Substitutions in a nanobody against a Dyella HMA domain-containing protein

The target was an HMA domain-containing protein from Dyella: MRLYTRVLIAAKPETYSQAETDELRSTIASAPGIEEIASVSKHFKGGYDVVVQLTEDSVESFLGFLWKAGYRSAI

The starting nanobody, numbered sequentially along its chain, was: EVQLQASGGGLVQAGGSLRLSCAASGRIPRYLFYAWFRQAPGKEREFVTAISASSGRTSYTDSVKGRFTISRDNAKNTVYLEMNSLKPEDTAVYYCATTSYYAPPEDVGEGDLDYWGQGTQVTVSS

Structure prediction before any mutation:
Amino acid sequence: MRLYTRVLIAAKPETYSQAETDELRSTIASAPGIEEIASVSKHFKGGYDVVVQLTEDSVESFLGFLWKAGYRSAI
Amino acid sequence: EVQLQASGGGLVQAGGSLRLSCAASGRIPRYLFYAWFRQAPGKEREFVTAISASSGRTSYTDSVKGRFTISRDNAKNTVYLEMNSLKPEDTAVYYCATTSYYAPPEDVGEGDLDYWGQGTQVTVSS
Repeated sequence: MRLYTRVLIAAKPETYSQAETDELRSTIASAPGIEEIASVSKHFKGGYDVVVQLTEDSVESFLGFLWKAGYRSAI
Repeated sequence: EVQLQASGGGLVQAGGSLRLSCAASGRIPRYLFYAWFRQAPGKEREFVTAISASSGRTSYTDSVKGRFTISRDNAKNTVYLEMNSLKPEDTAVYYCATTSYYAPPEDVGEGDLDYWGQGTQVTVSS
């Protein structure tokens, strides 16, 4: 089953930049199981608020992919 | 915030068994991950075992494989560490730890864990 999944991603230690946002988008786009990136936005308390479309079975593996890429994430 | 309460330590003879518990409370994330670390006097804290509450996947350090078993009770937000065939070198303070973020049990280090219990003493006499 396909689900829109909201993922909170901690910012890396640097300040926000367009380059950091572009890198994040590129990383998410390369993840296996991604069917759509619905939004990538800055969270007002820091980090990123990301909405992606995944199959239900792909959620944990997507979080694992982000982990390997150096991102801390939560749902 | 997640709070952790570890319990079940004690004094036991070599070859004996103990069961430790770690209960989580507060805001429990869906992909909660538990780890046990231990610290013997004069040594650095070392990884013992971990479990993913969501998948049930486990990881063990080599020195405890076959003797220790981690398990979970998701209804109680609790993990257990069954320690069998205990040796004097298992003597340590055992800490449970977790994080609000996703972490795979096979690829977690001490620095990835944000919340730590107070620890419980295990002493194995020869």

All structures, and all verdicts on whether a substitution strengthened, weakened or maintained binding, came from computation rather than measurement.

The first mutant had methionine in place of Tyr101 and tryptophan in place of Tyr102, both in CDR3. It scored below the starting sequence, which remained the working design. Tyr101 had rested on the target's Ala10, Arg72 and Ser73, while Tyr102 lay against Glu60, Leu63 and Gly64 and made a backbone hydrogen bond with Ser73. The mutant could not be placed reliably, so its contacts were unknown.

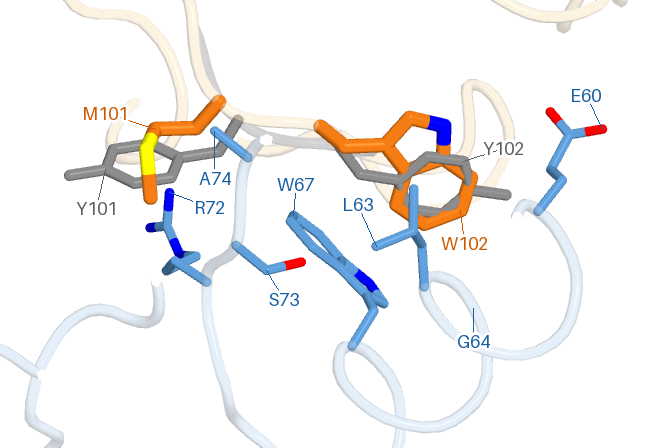
Met101 and Trp102 near the target's Glu60, Leu63 and Arg72, with old side chains gray, new ones orange and target residues blue. Only one of the repeated predictions is pictured each time, with dashes for its possible hydrogen bonds; some don't hold up in repeat predictions, and the text doesn't count them.

With phenylalanine in place of Tyr31 in CDR1 and arginine in place of Tyr102, predicted binding was far weaker. Tyr31 had covered the target's Val59, Glu60, Leu63 and Ile75. No dependable complex emerged, but a flexible, charged arginine may have been a poor substitute for a ring beside the target's Leu63.

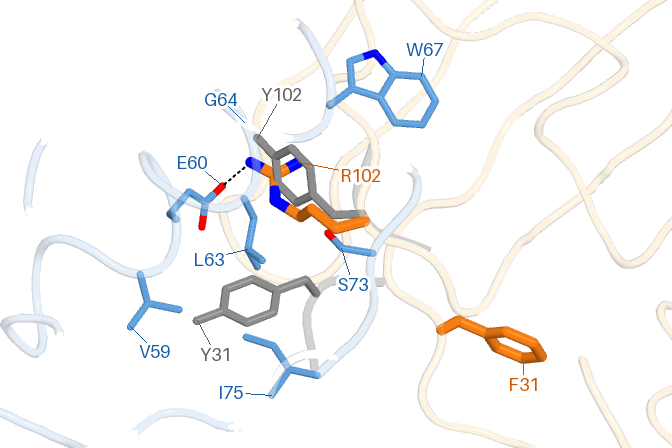
Phe31 and Arg102 with the target's Val59, Glu60, Leu63 and Ile75.

Serine in place of Thr99 in CDR3 had a positive predicted effect and entered the working design. Threonine had hydrogen-bonded to the target's Arg72, whereas serine had no lasting partner, and the binder's Asp112 also lost a backbone hydrogen bond to Arg72. However, the binder's Arg30 gained packing and a backbone hydrogen bond with the target's Ile75, and its Ser52 bonded to Glu60. Removing a methyl group perhaps let the loops settle differently.

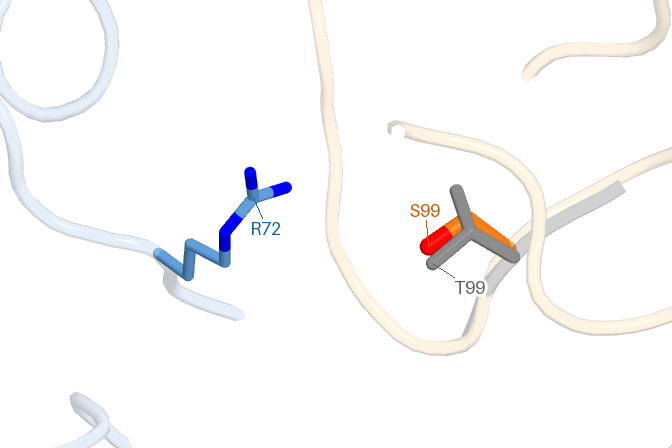
Serine in place of Thr99, with the target's Arg72.

The next mutant combined isoleucine in place of Tyr31, phenylalanine in place of Tyr101, glutamine in place of Pro104 and glutamate in place of Asp112. It scored far below the working design. In CDR3, Pro104 had touched the target's Gly64 and Trp67, and Asp112 had touched Trp67 and formed a salt bridge with Arg72. The new arrangement was uncertain, and no single substitution could be blamed.

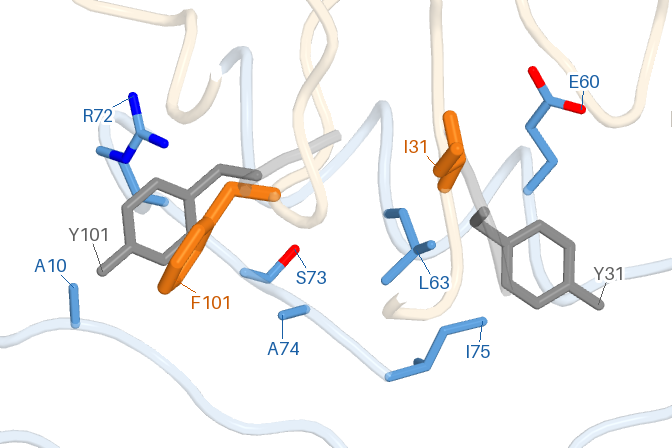
Ile31 and Phe101 with the target's Ala10, Leu63, Arg72 and Ile75.

Alanine in place of Asp112 left predicted binding about the same and was not kept. Alanine still met the target's Trp67 but could not pair with Arg72, which suggested that this salt bridge added little.

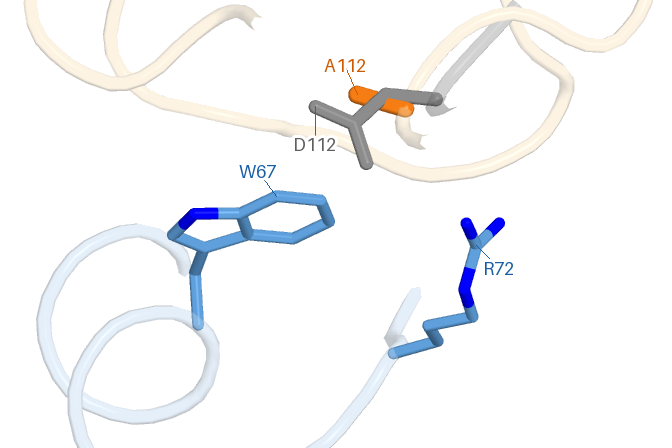
Alanine in place of Asp112, with the target's Trp67 and Arg72.

With leucine in place of both Tyr101 and Tyr102, the modelled interaction got much weaker. The tyrosines had spanned the target's surface from Arg72 to Glu60, with Tyr102 also hydrogen-bonding to the latter. Although no trustworthy pose was found, flat rings plausibly covered this surface better than shorter, branched side chains.

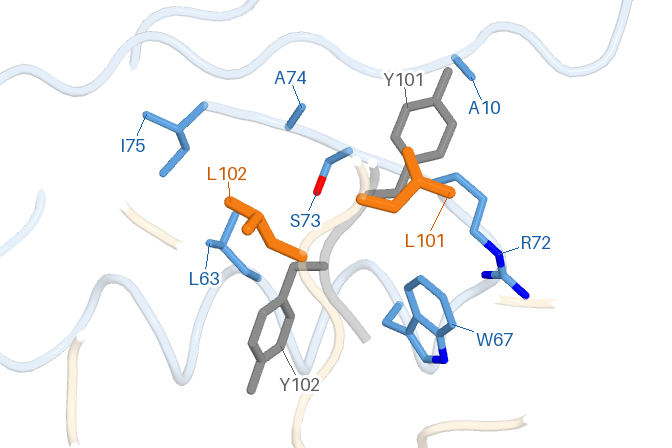
Leu101 and Leu102 with the target's Ala10, Leu63, Arg72 and Ser73.

Phenylalanine in place of Tyr102 scored about level with the working design, which kept its tyrosine. The hydrogen bond to the target's Glu60 and the contact with Gly64 disappeared, but packing on Glu60 and Leu63 and the backbone bond to Ser73 survived. The hydroxyl therefore seemed dispensable.

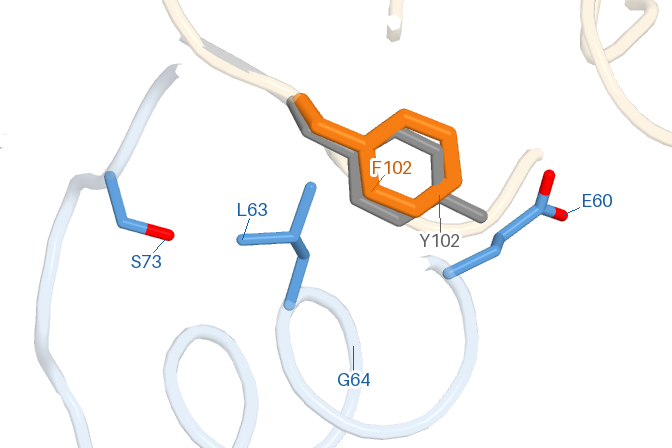
Phenylalanine in place of Tyr102, with the target's Glu60, Leu63, Gly64 and Ser73.

For aspartate in place of Ser55 in CDR2 together with histidine in place of Tyr101, the predicted effect was strongly negative. Ser55 had hydrogen-bonded to the target's Glu60, whereas aspartate brought a probably repulsive negative charge beside it. Histidine touched and hydrogen-bonded to the target's Arg72 but gave up Ala10 and Ser73. The binder's Asp112 salt bridge and Pro104 contact with Gly64 also went. Either substitution could have been costly.

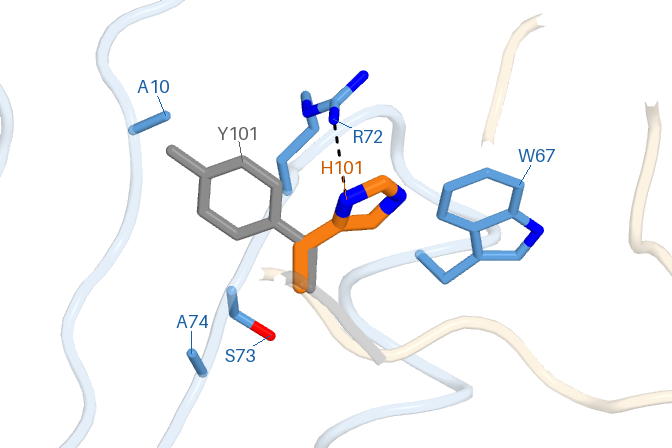
Histidine in place of Tyr101, with the target's Ala10, Arg72 and Ser73.

Another mutant carried valine in place of Ser52, leucine in place of Ser54, and serine in place of both Tyr102 and Asp112. Predicted binding was much weaker. Both CDR2 serines had hydrogen-bonded to the target's Glu60; valine merely touched it, and leucine found no stable partner. Ser102 kept the target's Leu63 and Ser73 but lost Glu60 and Gly64, while Ser112 retained only Trp67. The binder's Arg30 also let go of Ile75, and Ser55 lost its backbone bond to Glu60. Stripping so many partners from that glutamate probably contributed.

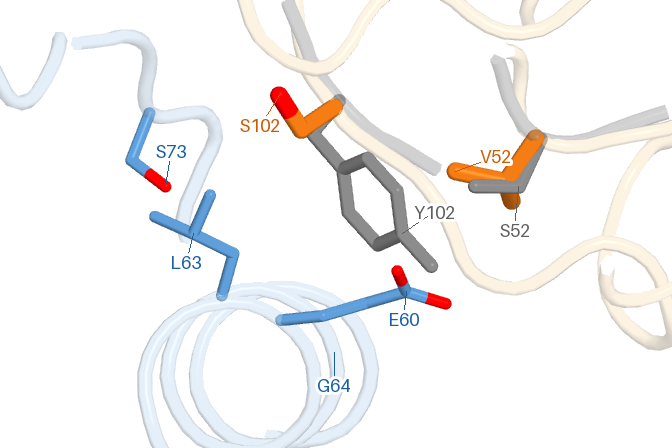
Val52 and Ser102 with the target's Glu60, Leu63, Gly64 and Ser73.

Isoleucine in place of Pro104 scored far below the working design. It retained proline's contacts with the target's Gly64 and Trp67 and added Lys68, while the binder's Arg30 stopped packing against Ile75. These contacts hardly explained so large a drop. Proline restricts the backbone and may have been holding CDR3 in shape.

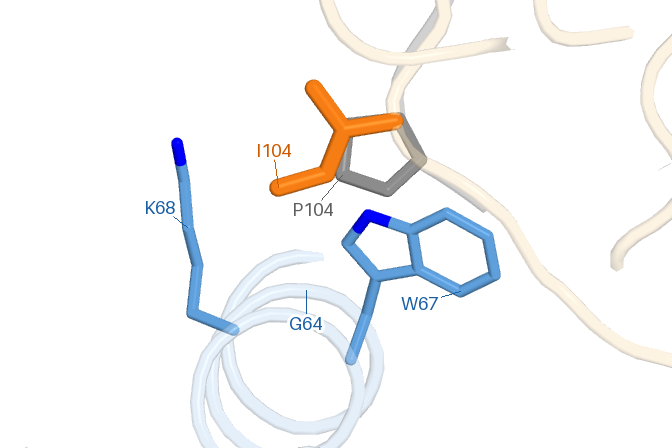
Isoleucine in place of Pro104, with the target's Gly64, Trp67 and Lys68.

With isoleucine in place of Asp112, the modelled interaction was essentially unchanged, and aspartate stayed. Isoleucine only grazed the target's Trp67 and Arg72, and the binder's Pro104 slipped off Gly64. As with alanine, the charge appeared unnecessary.

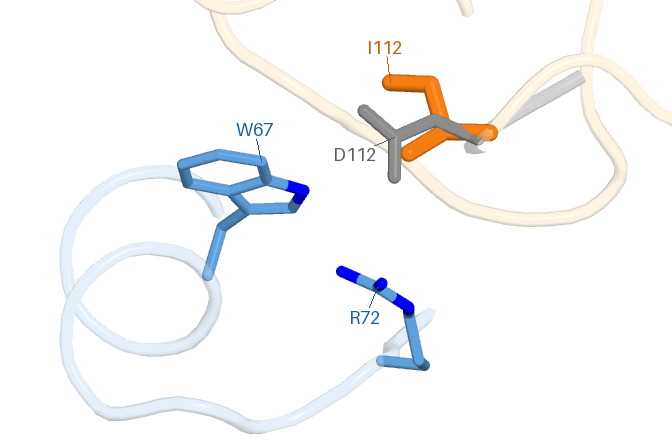
Isoleucine in place of Asp112, with the target's Trp67 and Arg72.

Serine in place of Tyr31 had a roughly neutral predicted effect and was not adopted. Serine kept none of the ring's contacts, and the binder lost its backbone bonds from Arg30 to Ile75 and Ser55 to Glu60, along with Pro104's contact with Gly64. In apparent compensation, its Arg57 in CDR2 formed a salt bridge with the target's Glu60, Ser99 bonded to Arg72, and Tyr101 reached Ala74.

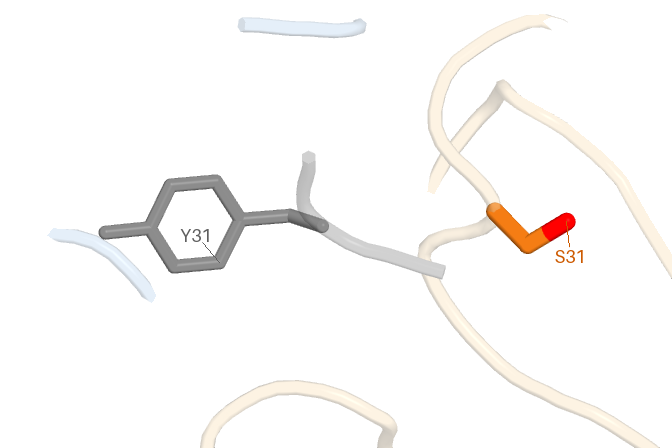
Serine in place of Tyr31, with the old binder overlaid on the new pose and no target residue near enough to draw.

Phenylalanine in place of Tyr31, paired with methionine in place of Ser100 in CDR3, made predicted binding stronger, and this mutant became the working design. Phe31 had no persistent target contact, while Met100 brushed the target's Ser73 and Ala74, where serine had brushed only Ala74. The gains and losses elsewhere matched those seen with Ser31, including the Arg57 salt bridge. That shift had been neutral before, so the contacts did not clearly account for the improvement.

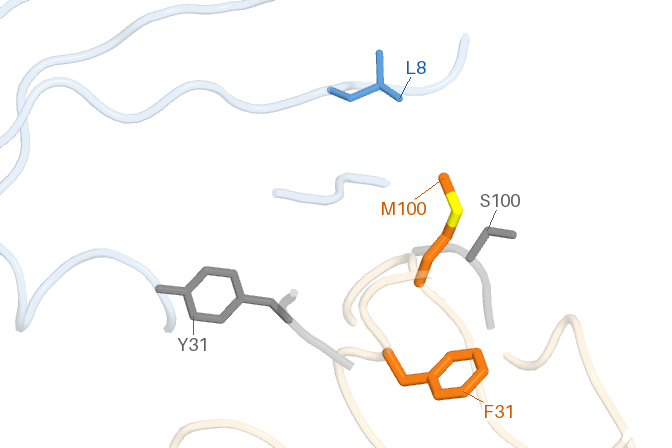
Phe31 and Met100 with the target's Leu8, the old binder overlaid on the new pose.

The following mutant had phenylalanine in place of Pro29 in CDR1, glycine in place of Arg57, serine in place of Met100 and phenylalanine in place of Tyr101. It scored below the working design. Position 29 stayed out of contact, Ser100 only skimmed the target's Ala74, and Phe101 no longer reached it. The binder's Ser55 regained its backbone bond to Glu60, but Asp112 lost a hydrogen bond to Trp67. Glycine removed the salt bridge with Glu60, a plausible but unisolated cause.

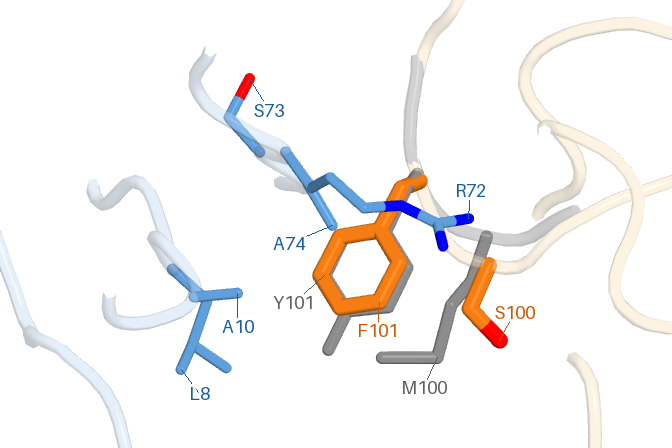
Ser100 and Phe101 with the target's Ala10, Arg72, Ser73 and Ala74.

With glycine in place of Arg30, isoleucine in place of Ser54, phenylalanine in place of Tyr101 and leucine in place of Pro104, the modelled interaction got weaker. Glycine gave up a light contact with the target's Ile75, and Ile54 traded a hydrogen bond to Glu60 for packing. Phe101 kept tyrosine's contacts, while Leu104 reached beyond Trp67 to Gly64 and Lys68. The binder's Arg57 salt bridge and Asp112 bond to Trp67 vanished. Given the isoleucine result at 104, losing proline was a reasonable suspect.

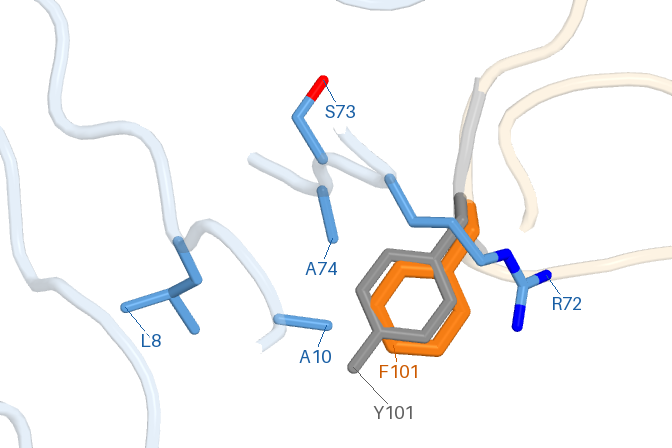
Phenylalanine in place of Tyr101, with the target's Ala10, Arg72, Ser73 and Ala74.

A mutant with asparagine in place of Ser99, proline in place of Tyr102, glutamate in place of Asp107 and threonine in place of Asp114, all in CDR3, scored far below the working design. Ser99 had hydrogen-bonded to the target's Arg72, Asp114 had formed a salt bridge with it, and Asp107 had leaned on Trp67. No credible complex was obtained. Proline lacks both an aromatic ring and a backbone NH, so it may have disrupted position 102's packing and its pairing with the target's Ser73.

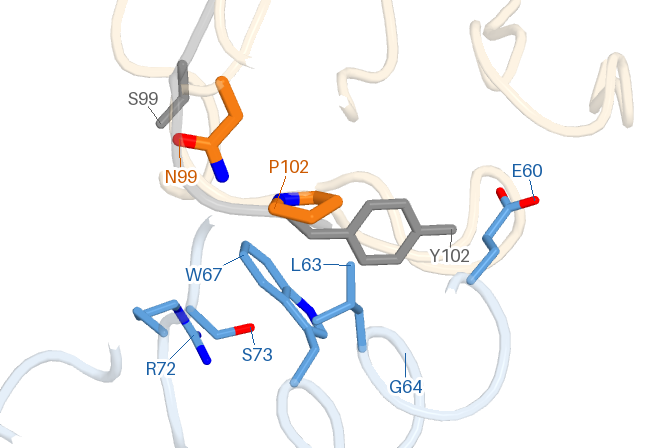
Asn99 and Pro102 with the target's Glu60, Leu63, Arg72 and Ser73.

Lysine in place of Pro29, threonine in place of Phe33, methionine in place of Ser54 and phenylalanine in place of Tyr101 together had a positive predicted effect and were carried forward. CDR1 positions 29 and 33 had no steady target contact before or after, and Phe101 preserved tyrosine's packing. Met54 exchanged a hydrogen bond to the target's Glu60 for contact with Val59, Glu60 and Leu63, while the binder's Ser55 recovered its backbone bond to Glu60. Flexible methionine perhaps fitted where branched leucine and isoleucine had not, though none was tested alone.

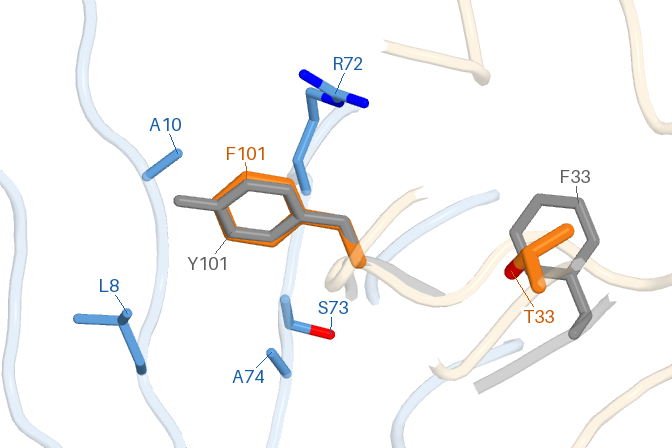
Thr33 and Phe101 with the target's Leu8, Ala10, Arg72 and Ala74.

This mutant was the best overall, with a confidently modelled interface and predicted binding far stronger than at the start: EVQLQASGGGLVQAGGSLRLSCAASGRIKRFLTYAWFRQAPGKEREFVTAISAMSGRTSYTDSVKGRFTISRDNAKNTVYLEMNSLKPEDTAVYYCATSMFYAPPEDVGEGDLDYWGQGTQVTVSS

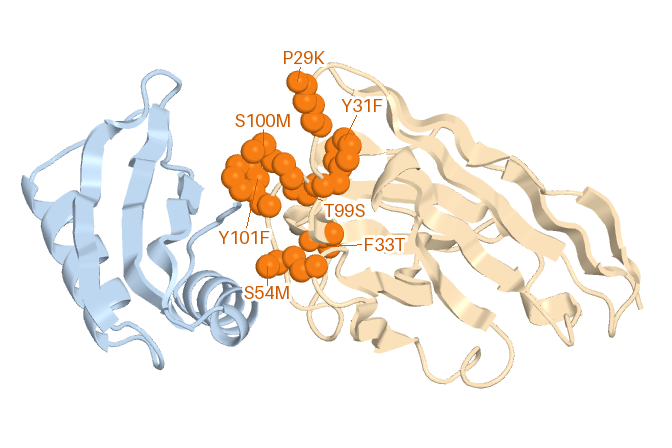
The final complex, with the target pale blue, the binder pale orange and side chains that differ from the start as orange spheres.

The predictions favored aromatic rings at binder positions 101 and 102, with tyrosine or phenylalanine serving at either. The first covered the target's Ala10 and Arg72 through Ala74, and the second lay on its helix at Glu60 and Leu63 while pairing with the backbone of Ser73. Around the target's Glu60, the best model placed hydrogen-bond donors at 52 and 55 and a positive charge at 57, with Met54 reaching the hydrophobic Val59 and Leu63. The target's Arg72 was met by Asp114 and by position 99, where serine was preferred to threonine. Its Trp67 was covered by Ala103, Pro104, Asp107 and Asp112, and its Ile75 by Arg30 and Leu32. Positions 31 and 112 tolerated quite different side chains.

The predictions argued most directly against replacing Pro104. On the evidence of combined substitutions, they also disfavored abandoning the tyrosine or phenylalanine rings at 101 and 102, removing polar partners of the target's Glu60 wholesale, or putting a negative charge beside it.